Substitutions in a minibinder against a bacterial ester cyclase

The target is a bacterial ester cyclase, or possibly one domain of it: MTGTEVSGHDEAEALKSVVRRNTEQVQGQGDFALFEELFADDFVDHTPQPGTTPDKAGVLVLYKRLRGAFPDFRPEIHWQTVDAGIVTTFKTYHGTHLGEFLGIAATGRVIQFETVDAMRVRDGRITDHWGVANLYSVLQQLGQLPNP

The starting binder is: GDEDDEDESDEDRARRLRRKRRDLVRILRRLAADADDPELKRRLRRLARKAHRNEDASQSDLNGYIAEIAKLLEGDPELRKVFIELMKDAGFI

Predicted complex (target, then binder):
Amino acid sequence: MTGTEVSGHDEAEALKSVVRRNTEQVQGQGDFALFEELFADDFVDHTPQPGTTPDKAGVLVLYKRLRGAFPDFRPEIHWQTVDAGIVTTFKTYHGTHLGEFLGIAATGRVIQFETVDAMRVRDGRITDHWGVANLYSVLQQLGQLPNP
Amino acid sequence: GDEDDEDESDEDRARRLRRKRRDLVRILRRLAADADDPELKRRLRRLARKAHRNEDASQSDLNGYIAEIAKLLEGDPELRKVFIELMKDAGFI
């Protein structure tokens, strides 16, 4: 018997905290020293964005693209769940389109879009990512699609 | 941009934020000067004063100012283009 046991709730909250720190501090505040700490060296992105590699370097490229296109980039977490070491996060990204994004020159428009990601956490480090983003809505907000 | 420095000290971060605040105040005043609509001009000047008085603006405060500017310019495509150019020139993009 270990001398101190962590409850299932405490363990789940610790896993959520790793992903929340990545979302709020790395993505939201640009703490890329923390990025290096939070992501495993053998991290795999199972749903890499076009033009990125499916590894830690690819995530770094993506995060810098987001912050470069949206200097006021702000993620807003709505809820998180945990199952089998995988943290699922539903969130909204907010930003003003002031740099190139998705090949689209700055429009000056304020946008927001939803994302869902799933991240496996082991030993306090993110090892895997699956995710989707509502990019169709982004294209509509940026004037690239006719409104329905 | 400047937020990409990985080992930025607390003092360096504070200096960068103060510079960004000053740049945003300058941008706001330029936009106000160029605005033709008196109400838009007034609102831009008010926001410039708010930002000017917030000497220790956080990154969150600066993000809020950027979003407020963008919202104010929704009806003025030409001034929006000026805003984008000024933000690029100041190194926000």
């Amino acid at each position: 018997m270990t001398g101190t046991e962590v409850s299932g709730h405490d363990e789940a909250e610790a896993l959520k905290s790793v992903v929340r720190r990545n979302t709020e501090q790395v993505q939201g505040q640009g703490d890329f020293a923390l990025f290096e700490e939070l992501f495993a060296d053998d991290f795999v992105d199972h749903t890499p964005q076009p033009g990125t590699t499916p590894d830690k370097a690819g995530v770094l490229v993506l995060y810098k693209r987001l912050r470069g296109a949206f200097p006021d980039f702000r993620p807003e977490i709505h809820w998180q769940t945990v199952d089998a070491g995988i943290v699922t996060t539903f969130k909204t990204y907010h930003g003003t389109h002031l740099g190139e994004f998705l090949g689209i020159a700055a429009t000056g428009r304020v946008i927001q879009f939803e994302t869902v990601d799933a991240m496996r956490v082991r030993d306090g480090r993110i090892t895997d990512h699956w995710g989707v983003a509502n990019l169709y809505s982004v294209l509509q907000q940026l004037g690239q699609l006719p409104n329905p | 941009g400047d937020e990409d420095d990985e080992d930025e000290s607390d003092e360096d971060r504070a200096r960068r934020l103060r510079r960004k605040r000053r740049d945003l105040v300058r941008i706001l005043r330029r936009l106000a000067a160029d605005a033709d609509d008196p109400e838009l001009k007034r609102r831009l000047r008010r926001l410039a004063r708010k930002a000017h008085r917030n000497e220790d603006a956080s990154q969150s405060d600066l993000n809020g100012y950027i979003a407020e500017i963008a919202k104010l310019l929704e009806g003025d495509p030409e001034l929006r283009k000026v805003f984008i150019e000024l933000m690029k020139d100041a190194g926000f993009i």

All structures and outcomes here come from computational assessment of the interface, and none from experiment.

What happens when the starting binder, our first template, receives Ala67Lys? Predicted affinity rises. On the binder's third helix, Ala67 only grazes the target's Asp72, Thr96 and Val110, whereas lysine packs against Val110. Its long hydrocarbon stem probably reaches a surface that a methyl group cannot. Elsewhere, binder Asp4 gains a contact with target Phe32 and a salt bridge to target Arg67. This design becomes the template.

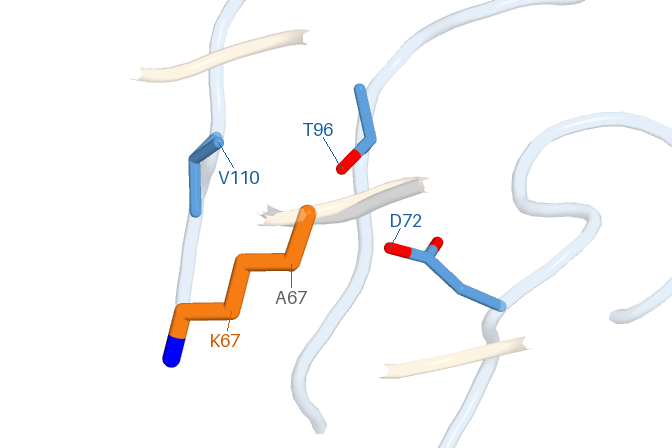
Ala67Lys beside target Asp72, Thr96 and Val110, with the old side chain gray, the new one orange and target residues blue. These views use one predicted model apiece and draw its polar contacts as dashes; the discussion ignores those that don't recur across predictions.

One turn along the same helix, what does Lys71Arg do? The design ranks about the same. In the template, Lys71 only brushes target Val110, and arginine does likewise. Exchanging one long, positive side chain for another seems to matter little at the edge of the interface, and the template keeps Lys71.

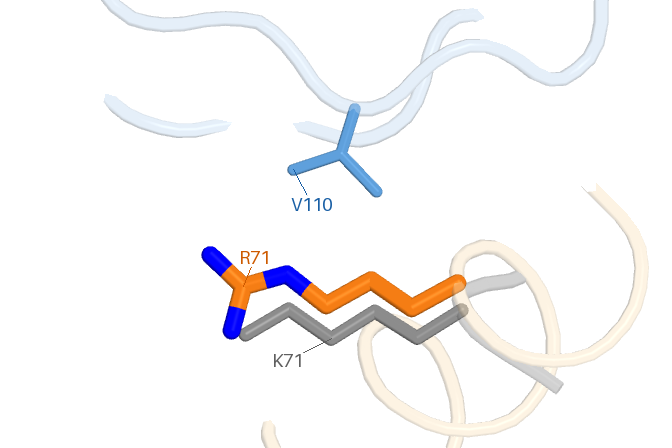
Lys71Arg next to target Val110.

How does the binder's fourth helix take Phe83Arg? Predicted affinity falls sharply. Phe83 rests against target Leu98, a pairing of two nonpolar side chains, and with arginine the binder can no longer be placed on the target with confidence. A likely reason is that a charged group is costly to shield from water against a leucine. Phe83 stays.

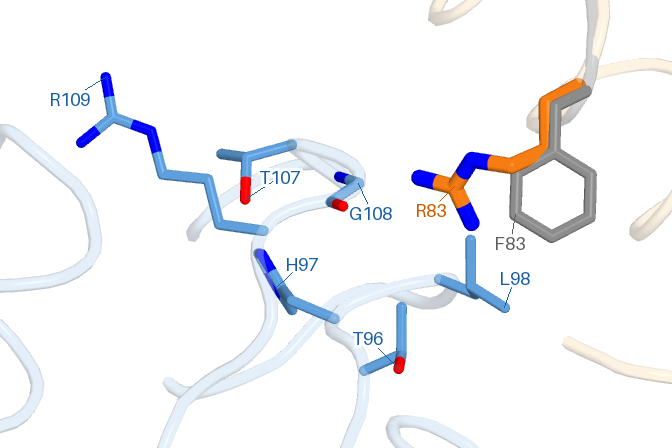
Phe83Arg laid onto the template's pose, with target Thr96 to Leu98 and Thr107 to Arg109.

What about Asp4Ile, in the loop at the binder's N terminus? This design ranks better. Aspartate's contact with target Phe32 and its salt bridge to Arg67 give way to isoleucine lying against the target's Gln29, Gly30 and Asp31, with a hydrogen bond between its backbone and that of Gly30. Binder Gly1 and Asp2 now make backbone hydrogen bonds to target Arg67, and binder Glu3 takes over the contact with Phe32. The loop appears to settle into a new arrangement that more than repays the lost salt bridge. Ile4 joins the template.

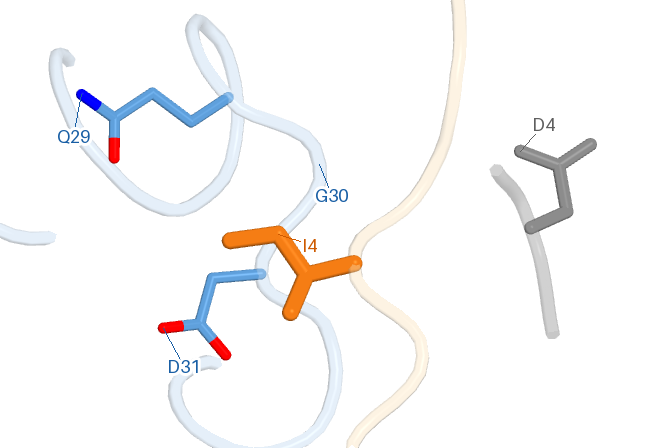
Asp4Ile with the old binder laid onto the new pose, near target Gln29, Gly30 and Asp31.

What comes of making two substitutions together, Asn63Ile + Phe83Gln? The design ranks far worse. In the template, Asn63 lies against target Asp72 and Phe83 against target Leu98, but the variant has no reliable placement. The two effects cannot be separated, although the earlier arginine result casts suspicion on a polar side chain replacing the ring at 83. Neither substitution is kept.

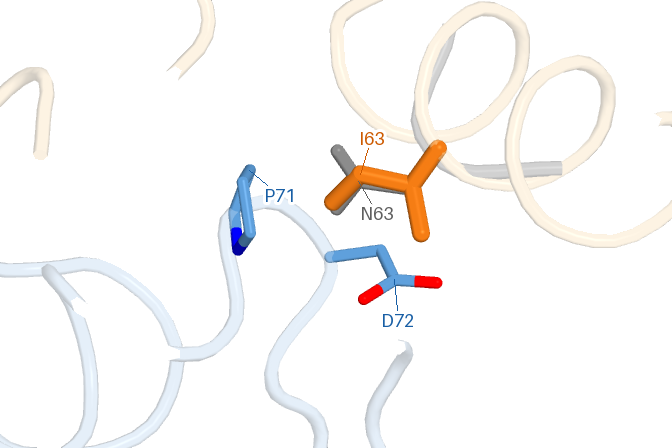
Asn63Ile laid onto the template's pose, beside target Pro71 and Asp72.

Back on the third helix, how does Ala70Phe fare? There is a large fall in predicted affinity. The methyl group of Ala70 sits against target Thr96, and with phenylalanine no convincing complex emerges. The helix probably passes too close to the target here to admit a ring, so the template retains alanine.

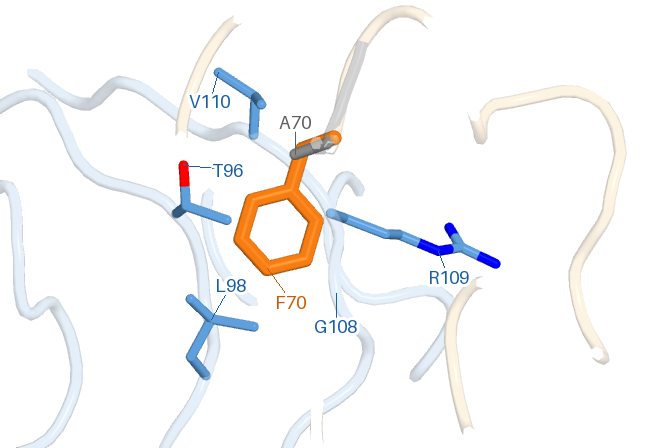
Ala70Phe laid onto the template's pose, among target Thr96, Leu98, Gly108, Arg109 and Val110.

Does Asn63His change the ranking? Hardly at all. Histidine keeps asparagine's contact with target Asp72 and adds a hydrogen bond to the backbone of target Pro71. That bond may merely replace one to water, which would explain why an extra contact brings no clear benefit. Asn63 remains.

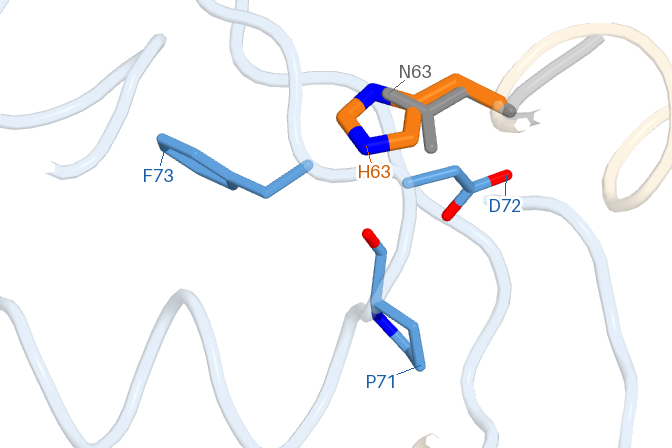
Asn63His with target Pro71, Asp72 and Phe73.

What should we expect from Phe83Tyr + Ile93Val? Predicted affinity rises with this pair. Both binder positions touch target Leu98 before and after, and binder Phe92 gains a contact with target Pro71. Tyrosine preserves the aromatic ring, while the smaller valine may let the binder's C-terminal loop settle differently. Neither substitution is tested alone, so the credit belongs to the pair, and both enter the template.

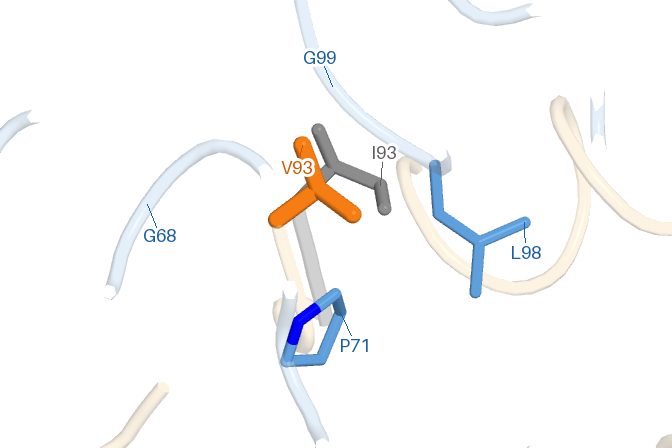
Ile93Val near target Gly68, Pro71, Leu98 and Gly99.

Where does Ile84Leu, an exchange of isomers on the fourth helix, leave the design? It ranks worse. Ile84 lies along the target's Ala106, Thr107 and Gly108. Leucine keeps Ala106 and reaches target Leu98, but lets go of Thr107 and Gly108. With size and nonpolar character essentially unchanged, shape is the likely cause: isoleucine branches nearer the backbone and seems to fit this stretch more closely. The template holds on to Ile84.

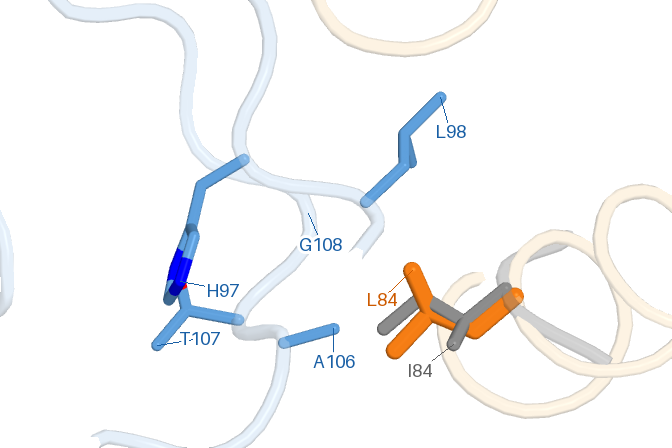
Ile84Leu with target His97, Leu98, Ala106, Thr107 and Gly108.

Over on the binder's first helix, what is the effect of Arg13Lys? Predicted affinity holds steady. Arg13 makes only glancing contact with target Gln29, and lysine finds no lasting partner, so there was probably little to lose. Binder Glu3 picks up a contact with target Lys64, to no evident advantage. The template is unchanged.

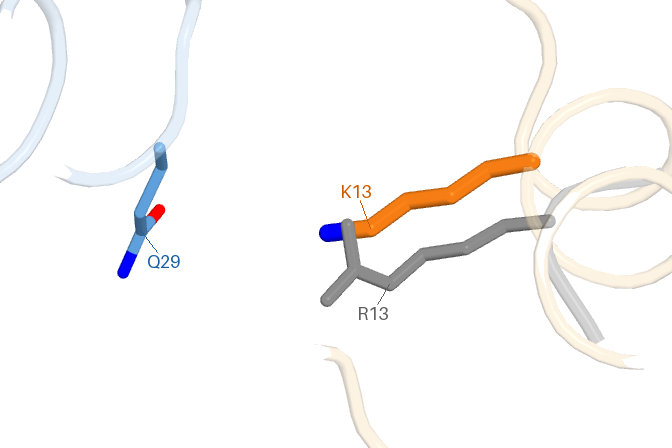
Arg13Lys and target Gln29.

And if Glu3Arg reverses a charge in the N-terminal loop? The ranking stays much as it was. Glu3 leans on target Phe32, whereas arginine has no consistent contact with the target. At the other end of the binder, Val93 gains a contact with target Gly99. Either the Phe32 contact is worth little or the changes offset each other, and Glu3 is retained.

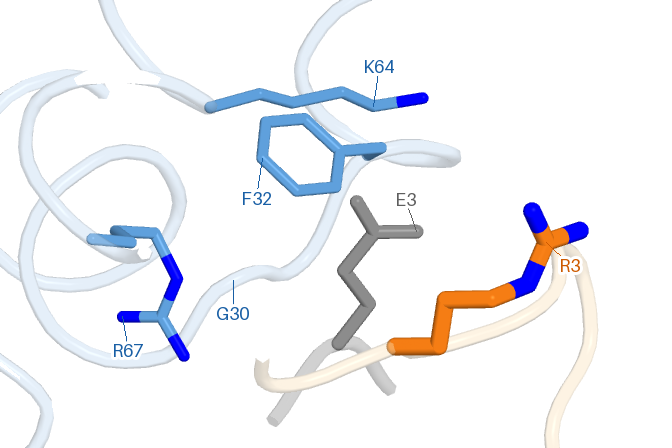
Glu3Arg with target Gly30, Phe32, Lys64 and Arg67.

How does the third helix respond to Ile66Asn? Predicted affinity falls steeply. Ile66 packs against the target's Pro71 and Asp72, and the asparagine variant yields no dependable binding arrangement. Asparagine is not much smaller, but its amide needs hydrogen-bond partners and is presumably a poor substitute for hydrocarbon against a proline ring. Ile66 stays in the template.

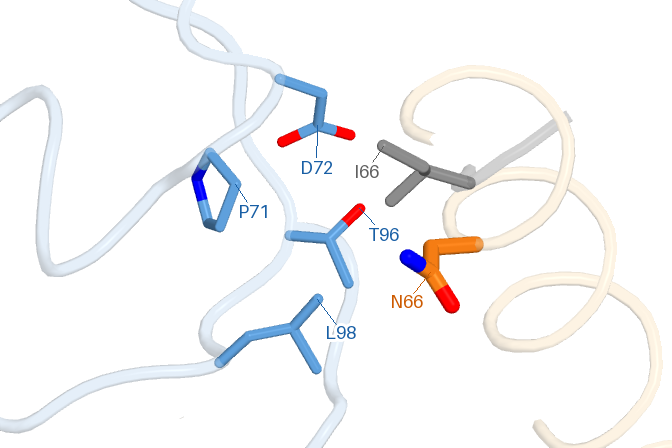
Ile66Asn among target Pro71, Asp72, Thr96 and Leu98.

Returning to binder position 70, what does Ala70Val bring? The design ranks far below the template. Alanine in the current template just skims the target's Thr96, Gly108 and Val110, while valine presses against Thr96 and Gly108. Contacts also shift elsewhere. Binder Met87 gains target Pro71, and binder Arg80 is no longer close to target Arg109, but new like-charge pairs appear: binder Glu6 near target Glu36, and binder Lys20 near target Arg67. The added bulk plausibly nudges the whole binder into a less favorable position, and valine also suits a helix less well than alanine. The substitution is dropped.

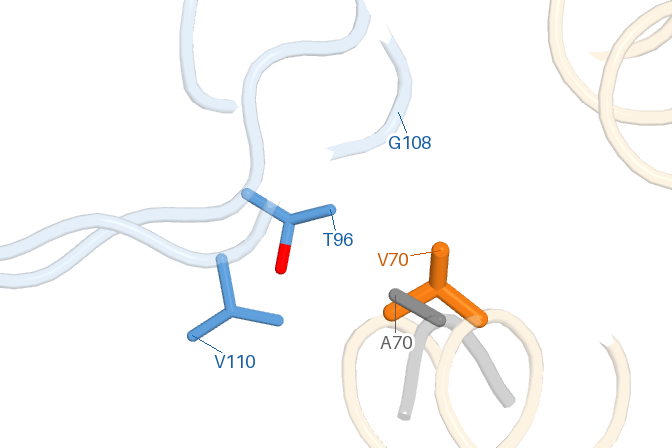
Ala70Val facing target Thr96, Gly108 and Val110.

What of a polar ring at the same place, Ala70His? This design also ranks far worse. Alanine's light touch on target Thr96, Gly108 and Val110 gives way to a complex that cannot be modelled with confidence. Phenylalanine, valine and histidine differ in chemistry, but all are larger than alanine, which points to lack of room as the shared problem. Ala70 is kept.

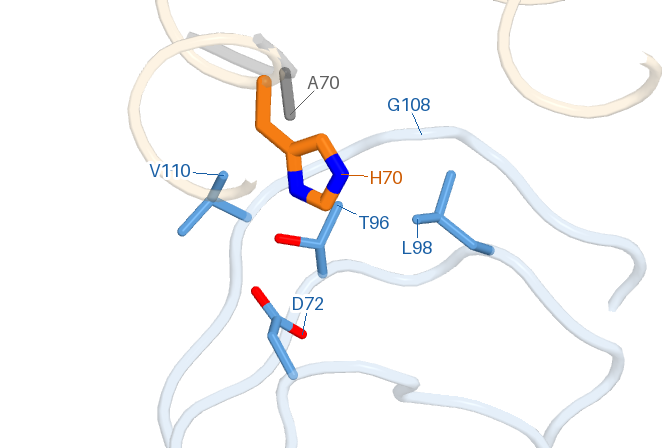
Ala70His laid onto the template's pose, with target Asp72, Thr96, Leu98, Gly108 and Val110.

In the N-terminal loop again, what follows from Ile4Thr? Predicted affinity is essentially unchanged. Isoleucine's packing against target Gly30 and Asp31 is lost, along with its backbone hydrogen bond to Gly30, and threonine makes no persistent contact. Binder Glu3, however, gains a salt bridge to target Arg67. The loop seems to have several comparable arrangements, so the earlier gain at position 4 may owe as much to removing aspartate as to adding isoleucine. The template continues with Ile4.

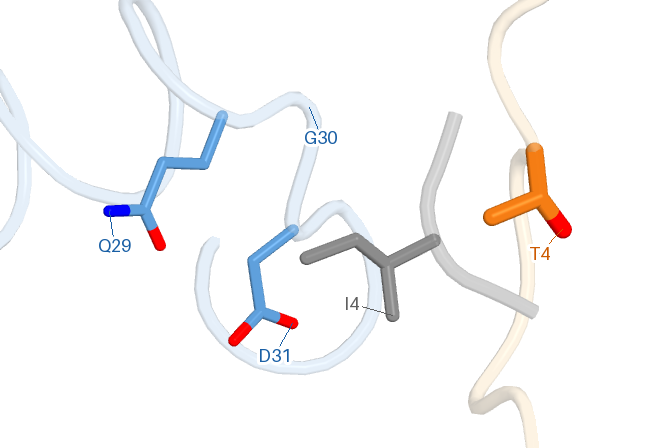
Ile4Thr beside target Gln29, Gly30 and Asp31.

How does Asp2Met, in the same loop, compare? It ranks level with the template. Asp2 has a backbone hydrogen bond with target Arg67, while methionine scarcely reaches that residue. Losing the bond at no clear cost fits the picture of an adaptable loop, and Asp2 stays.

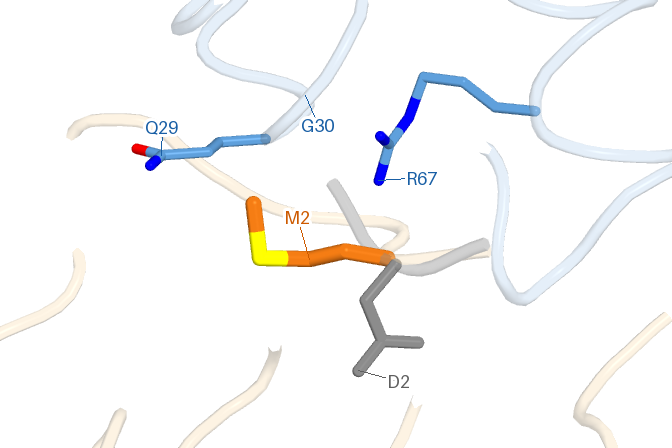
Asp2Met with target Gln29, Gly30 and Arg67.

The best design overall carries Asp4Ile + Ala67Lys + Phe83Tyr + Ile93Val. It ranks far better than the starting binder, and its interface is predicted with confidence. Its sequence is: GDEIDEDESDEDRARRLRRKRRDLVRILRRLAADADDPELKRRLRRLARKAHRNEDASQSDLNGYIKEIAKLLEGDPELRKVYIELMKDAGFV

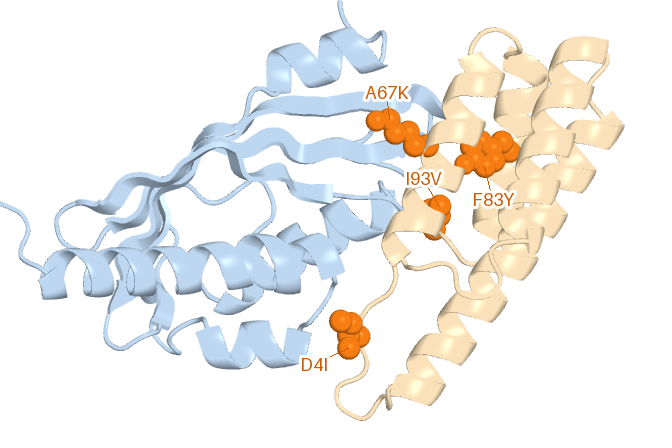
The whole final complex, with the target pale blue, the binder pale orange and the side chains from Asp4Ile, Ala67Lys, Phe83Tyr and Ile93Val as orange spheres.

What, then, does this target want from a binder? The predictions favor closely fitted, largely nonpolar packing from the binder's third and fourth helices. Target Leu98 is covered by an aromatic ring at binder position 83, together with Met87 and an aliphatic residue at 93, and Tyr83 with Val93 is the best pairing tried. Isoleucine is favored at binder position 66, against target Pro71 and Asp72, and at 84, along target Ala106 to Gly108. Lysine at 67 reaches target Val110, while position 70 does best as a small alanine.

The edges appear more forgiving. Binder positions 13, 63 and 71 accept the similar side chains tried. The N-terminal loop, which meets target Gly30 to Ala33 and Arg67, tolerates varied chemistry, though isoleucine or threonine is preferred to aspartate at position 4. The predictions argue against added bulk at 70, a polar replacement for Ile66, trading the ring at 83 for a charged or probably any strongly polar side chain, and even moving the branch point at 84.